# Substitutions in a minibinder against a VapC ribonuclease

The target was a VapC toxin family PIN domain ribonuclease from Pseudomonadota.

Target sequence: MAFVVDNSVVVGWHLSSQTTAYSDSVLKAMVTNTAHVPGLWVLEFSNVMRKALLAKKITQSRCQEIFLMQKSLALSVHPDVSDPAENLALAMRYQLSSYDAAYLELAMRLHLPVATSDGALRDASVAAGVGVFTPK

Starting binder sequence: SFVYGNVSDDNRRRLETLSVFANRLVRMAESGAEREELEKLAEELKNEVAEILSEEGDVKRQRVVLRPGRLELSFTVELGPDEVKEVEVIFERN

In silico complex, binder last:
Amino acid sequence: MAFVVDNSVVVGWHLSSQTTAYSDSVLKAMVTNTAHVPGLWVLEFSNVMRKALLAKKITQSRCQEIFLMQKSLALSVHPDVSDPAENLALAMRYQLSSYDAAYLELAMRLHLPVATSDGALRDASVAAGVGVFTPK
Amino acid sequence: SFVYGNVSDDNRRRLETLSVFANRLVRMAESGAEREELEKLAEELKNEVAEILSEEGDVKRQRVVLRPGRLELSFTVELGPDEVKEVEVIFERN
Repeated sequence: MAFVVDNSVVVGWHLSSQTTAYSDSVLKAMVTNTAHVPGLWVLEFSNVMRKALLAKKITQSRCQEIFLMQKSLALSVHPDVSDPAENLALAMRYQLSSYDAAYLELAMRLHLPVATSDGALRDASVAAGVGVFTPK
Repeated sequence: SFVYGNVSDDNRRRLETLSVFANRLVRMAESGAEREELEKLAEELKNEVAEILSEEGDVKRQRVVLRPGRLELSFTVELGPDEVKEVEVIFERN
């Protein structure tokens, strides 16, 4: 099986302060599934790590370990929509941020459910017909 | 780092995915997380590994030991009527 995964879920795999039962259930599902993210995920994940380093919540050594472990997971990065008008149209239609709209667009393009605990992205995923990934 | 003894190549990659979960658990143990929560998470991880190994044979004996910086899982897997293997999965920080 496959799914599009929200950055906050990925962060919850590594940073215990942001771990939830849902993020762990999605991580366990990675044993037999591939995950997909839009290109902007690279910036979002890097920026979370940057903030954590600046706040001294993780060391440089821990950050390098996180990147190595993340690289070993079956996660595919996809190009974003290049037209900002298309992104905005989707964001307005489903009442999302432009960032969340990139995740929804990818899910629609790949015909895959979205793994997210964010209420807005969850509701939009249902409304758009791609659904929410519910691990067992 | 982690060590896998006597597992198929197909299952090795699945175990690598679980190393993310194991690494976080080992770090929580080092930072003094509640013992009851650690035991629950370690049991969950053990069950996930057992499920992976069940594709190789009938999993008979399962044991988990959580130590500072290290998680050790041990299994007895019955491959057939007279064929049994011992599997040890070790997740170790650094």

All structures and binding outcomes described here were predicted by computation, and none was measured.

## F21Q+N23D+I52K

In the binder's first helix, F21 lay against target D24, L27 and K28, while N23 hydrogen-bonded to target R62 and E65 and touched M69. In its second helix, I52 touched target V31. The variant was predicted to bind far more weakly than the start, which remained the running best. It could not be placed reliably on the target; lost nonpolar packing or repulsion between binder D23 and target E65 may have contributed.

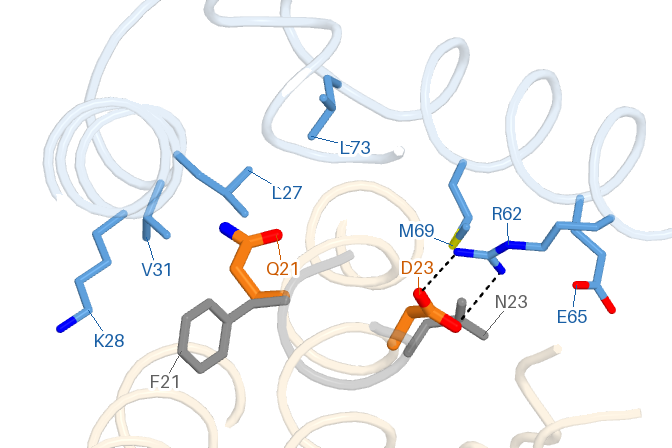
F21Q and N23D near target L27, K28, R62, E65 and M69, with old side chains gray, new ones orange and target residues blue. Throughout, dashed lines are the polar contacts of just the one model drawn; the text counts only contacts that most of the models share.

## F21Y+E51V+I52E

Binder F21 and I52 changed again, along with second-helix E51, which formed a salt bridge with target K136. The predicted effect was strongly negative. No dependable complex emerged, and the added hydroxyl, the lost bridge and the charge near target V31 could not be judged separately.

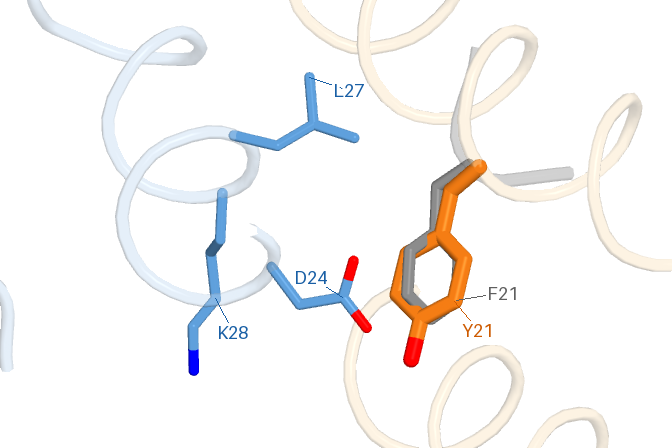
F21Y beside target D24, L27 and K28.

## R14I+E51D+I52K

Binder R14, in the first helix, and I52 both touched target V31, while binder E51 paired with target K136. This variant was far inferior by the score. Its placement was uncertain, possibly because both contacts with V31 were altered at once.

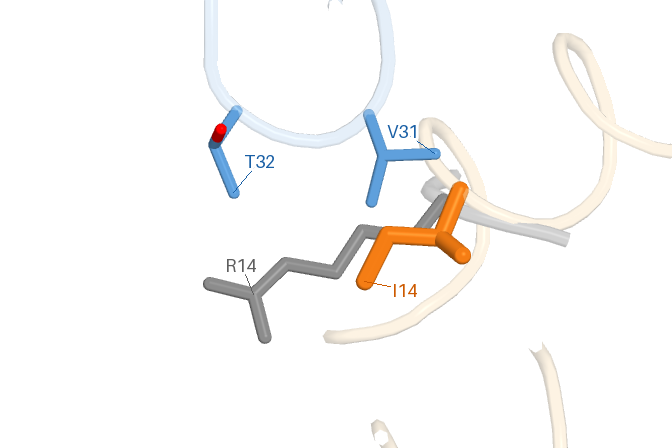
R14I near target V31 and T32.

## R14L

Here only binder R14, which rested against target V31, was replaced. Leucine was predicted to impair binding greatly. With no trustworthy arrangement to inspect, the cause was unclear, but hydrophobicity apparently could not replace arginine's reach or polar tip.

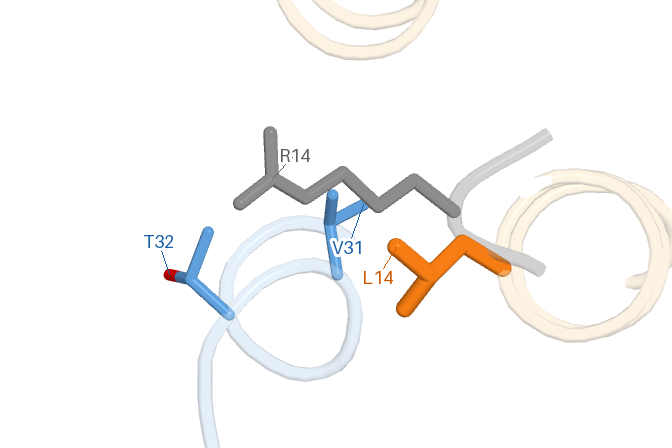
R14L near target V31 and T32.

## T17F+V20W+R27Y

Along the binder's first helix, T17 touched target M30, V31 and L73, and V20 touched target W13, L27 and L73. Binder R27 lay against target R62 and formed a salt bridge with E65. Together the substitutions were expected to hurt. The binding mode was unresolved, perhaps because three aromatic rings crowded this face.

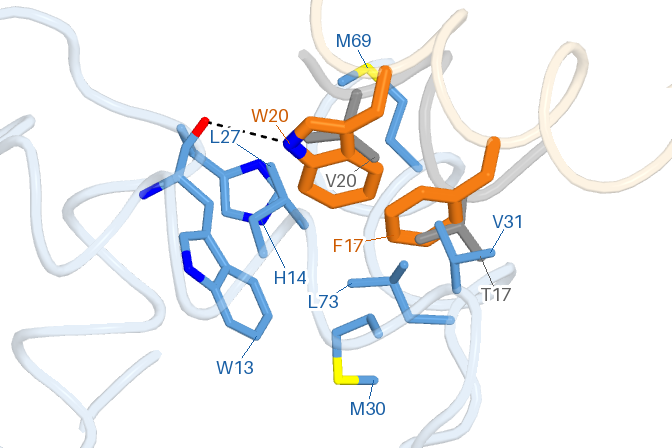
V20W and T17F among target W13, L27, M30, V31 and L73.

## F2I

F2, in the binder's first strand, made no persistent target contact. Predicted binding was essentially unchanged, and the substitution was not kept. Isoleucine likewise stayed out of the interface.

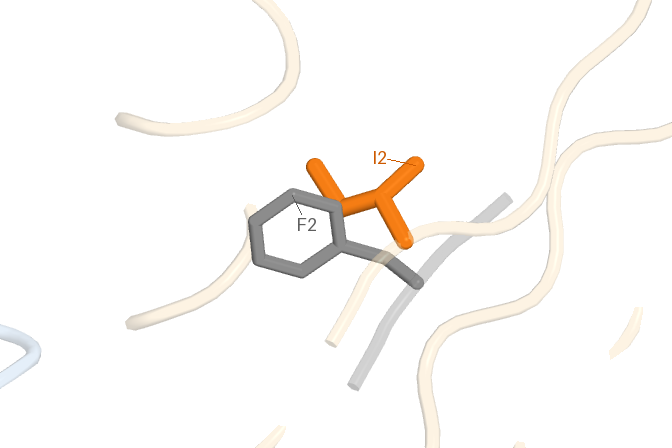
F2I, with no target residue close enough to draw.

## G5S+E16R+K46R

Binder G5, E16 and K46, in the first strand, first helix and second helix respectively, had no lasting target contacts. The combination was predicted to improve binding, and all three substitutions entered the running best.

Only R16 of the three reached the target, at S72. Elsewhere, binder E48 gained a salt bridge to target K28, and binder loop residue R93 gained one to target E65 while approaching the like-charged R62. Binder R24 lost its contacts with target S16 and T19. The new interactions plausibly outweighed those losses, although no single substitution could be credited.

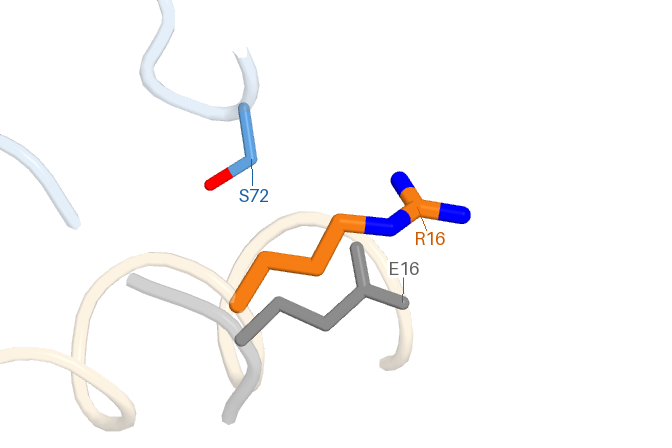
E16R beside target S72.

## R24I+R93Q

Binder R24, in the first helix, hydrogen-bonded to the backbone of target W13 and formed a salt bridge with target D24. Binder R93 paired with target E65. Replacing both was expected to hurt severely. No reliable complex was obtained, consistent with the removal of two charge pairs.

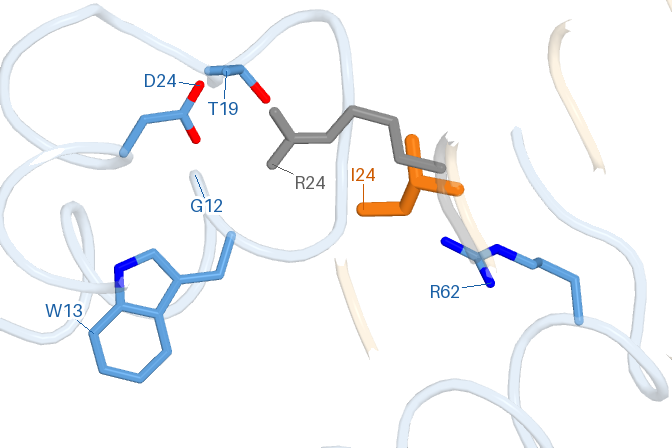
R24I, overlaid on the earlier design's pose, near target W13, T19 and D24.

## R24F+E48Y

This variant replaced binder R24, the partner of target W13 and D24, and second-helix E48, the partner of target K28. It was far inferior to the running best by the score. Its position on the target was ill defined, and a likely reason was that aromatic rings could preserve neither salt bridge.

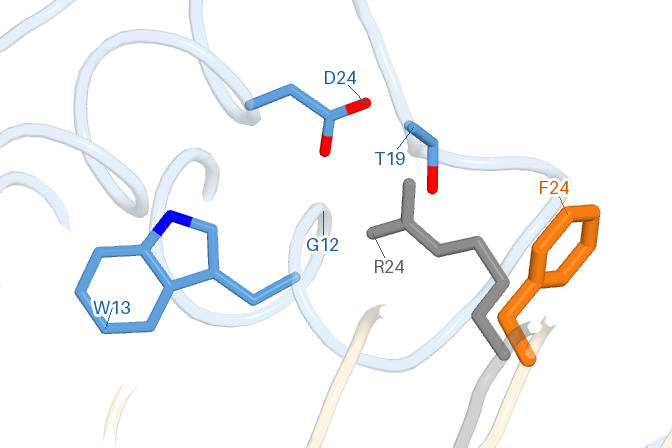
R24F, overlaid on the earlier design's pose, near target G12, W13, T19 and D24.

## R16A+S19I+R24M

Binder R16 touched target S72, binder S19 grazed target M69, and binder R24 engaged target W13 and D24. Much weaker binding was predicted. The variant had no dependable placement. Methionine is long and flexible but uncharged, so three poor results suggested a need for arginine's charged, hydrogen-bonding tip at position 24, though none isolated it.

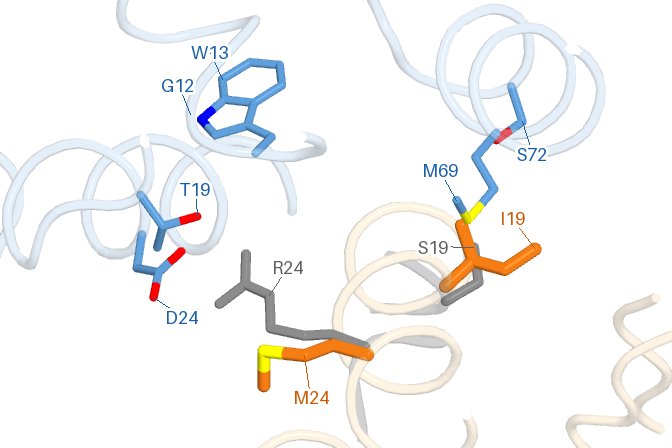
R24M and S19I, overlaid on the earlier design's pose, near target W13, D24, M69 and S72.

## R14N+V20T+F21Q

Binder V20 nestled among target W13, H14, L27, M69 and L73. Binder R14 touched target V31, and binder F21 covered target D24, L27 and K28. The predicted effect was large and negative. No convincing arrangement resulted, probably because the polar replacements suited this largely nonpolar patch poorly.

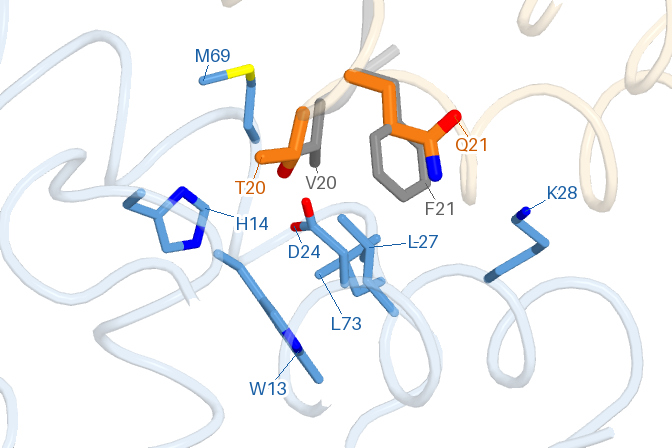
V20T and F21Q, overlaid on the earlier design's pose, near target W13, L27, K28, M69 and L73.

## R27Q

In the running best, binder R27 lay against target R62 despite their shared positive charge. Glutamine was predicted to impair binding. It still touched R62, and binder R24 gained contacts with target H14 and S16 and a hydrogen bond to T19. These contacts did not explain the decline.

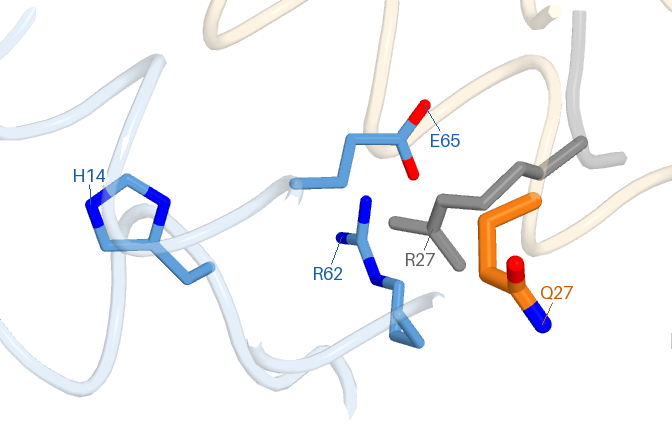
R27Q near target H14, R62 and E65.

## R16Q+R27N+R93N

Binder R16, R27 and R93 contacted target S72, R62 and E65, respectively. With all three neutralized, the variant was inferior by the score. Binder N27 still touched R62, but Q16 and N93 only brushed their partners. The salt bridges from binder positions 48 and 93 disappeared, which may have outweighed new contacts between binder R24 and target H14, S16 and T19.

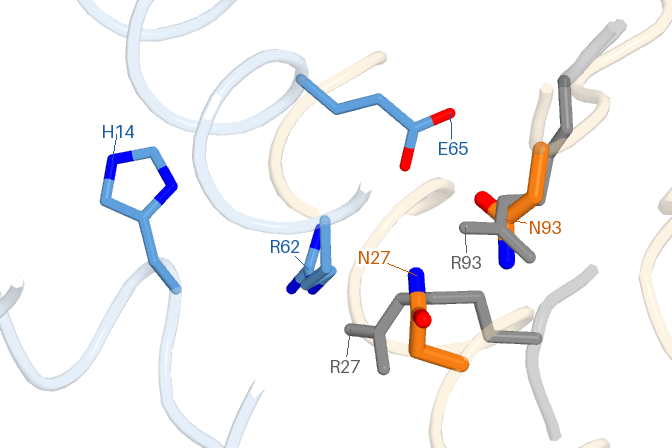
R27N and R93N near target H14, R62 and E65.

## T17V

Binder T17 sat against the nonpolar target residues M30, V31 and L73. The variant was predicted to bind more tightly and became the running best. Valine kept those contacts and added target L27, while binder R14 gained a hydrogen bond to the backbone of target V31. Exchanging a hydroxyl for a methyl group preserves the branched shape, and it probably lowered the cost of burying this side chain.

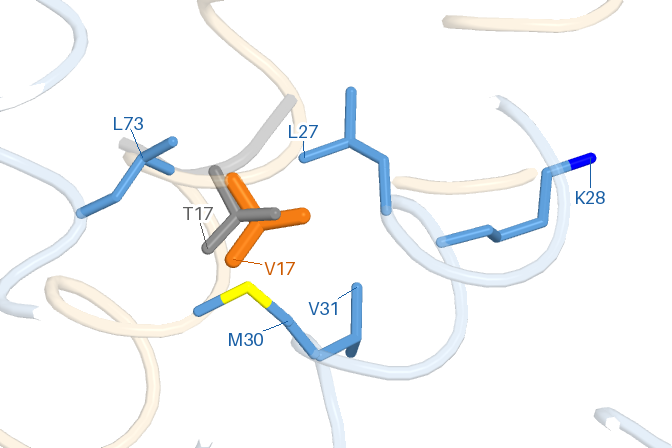
T17V among target L27, K28, M30, V31 and L73.

## R12K+I52V

Binder R12, in the first helix, had no regular target contact, whereas binder I52 touched target V31. The predicted effect was negligible, and the pair was not retained. K12 made no steady contact and the shorter V52 only skimmed V31, suggesting some tolerance for looser packing there.

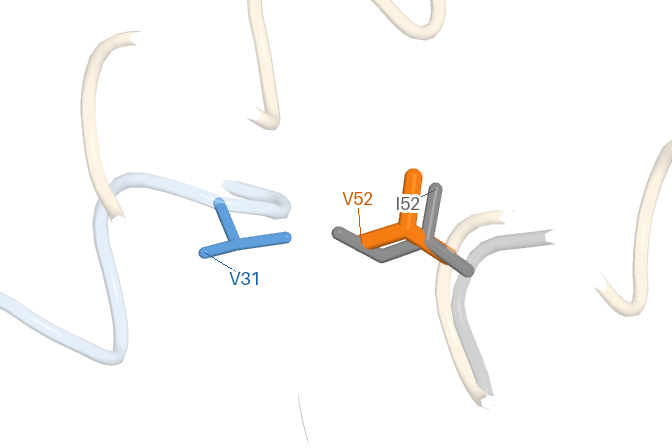
I52V beside target V31.

## R12K

Binder R12, outside the interface, was next replaced alone. The variant was about level with the running best by the score and was not kept. Lysine conserved the charge and also found no consistent target partner.

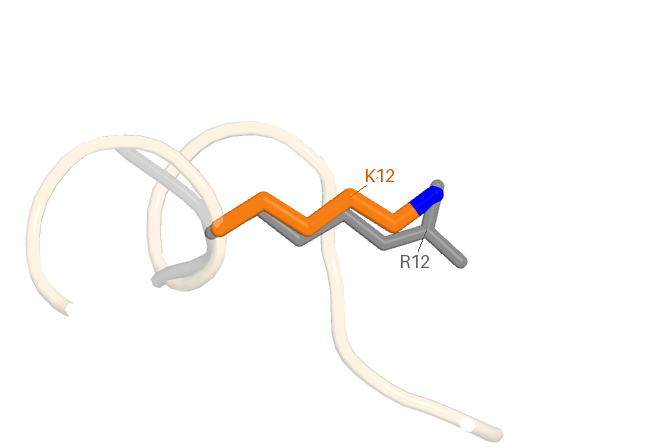
R12K, with no target residue close enough to draw.

## R16K+N23F

Binder R16 touched target S72, while binder N23 hydrogen-bonded to target R62 and E65 and touched M69. The pair of substitutions was expected to hurt. K16 and F23 retained the packing, and binder R93 no longer lay close to target R62. Phenylalanine could not make asparagine's hydrogen bonds, the likeliest cause of the decline.

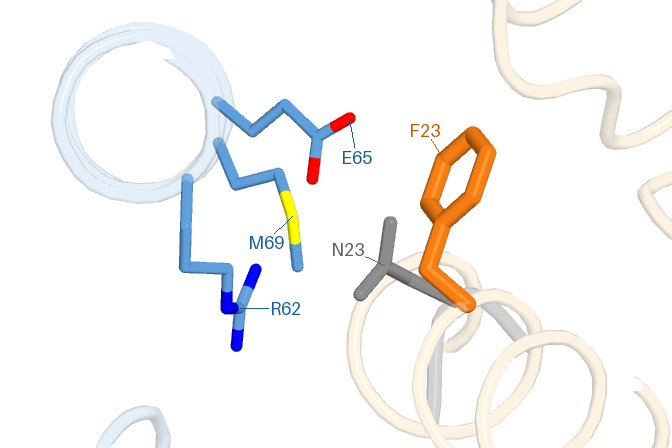
N23F near target R62, E65 and M69.

## F2I+R12K

Neither binder F2 nor R12 had a persistent target contact, and each substitution had earlier made little difference alone. Together their predicted effect was positive, and both were carried forward. Neither new residue engaged the target steadily, so the contacts left the gain unexplained.

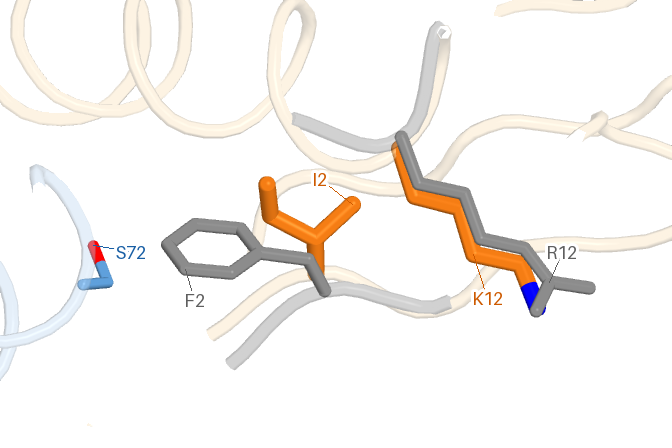
F2I and R12K, with target S72.

## The resulting design

The best design overall was F2I+G5S+R12K+E16R+T17V+K46R. It was far superior to the start by the score, and its interface was predicted with confidence.

Final binder sequence: SIVYSNVSDDNKRRLRVLSVFANRLVRMAESGAEREELEKLAEELRNEVAEILSEEGDVKRQRVVLRPGRLELSFTVELGPDEVKEVEVIFERN

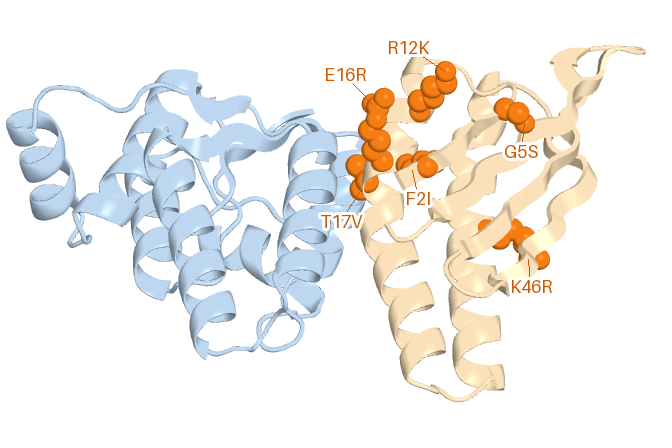
The final complex, with the target pale blue, the binder pale orange and side chains that differ from the start as orange spheres.

## What the predictions favored

The binder's first helix carried most of the interface. The predictions favored compact nonpolar residues at 17 and 20 against the target patch of L27, M30, V31, M69 and L73, with binder F21 alongside. The evidence was clearest for valine at 17, which was tested alone.

Around this center, they favored binder N23 for hydrogen bonds to target R62 and E65, and binder R24 for the target's W13 backbone and D24 carboxylate. Single substitutions supported keeping arginine at binder positions 14 and 27, even with a like charge beside the latter. At the edges, binder R16, E48 and R93 met target S72, K28 and E65, respectively, and either isoleucine or valine served at binder position 52.

The predictions disfavored variants with bulky aromatics at binder positions 17 and 20, added polarity at 20 or 21, charge at 52, or replacements for N23 or R24. Those changes were all made in combinations, so their individual costs remained uncertain.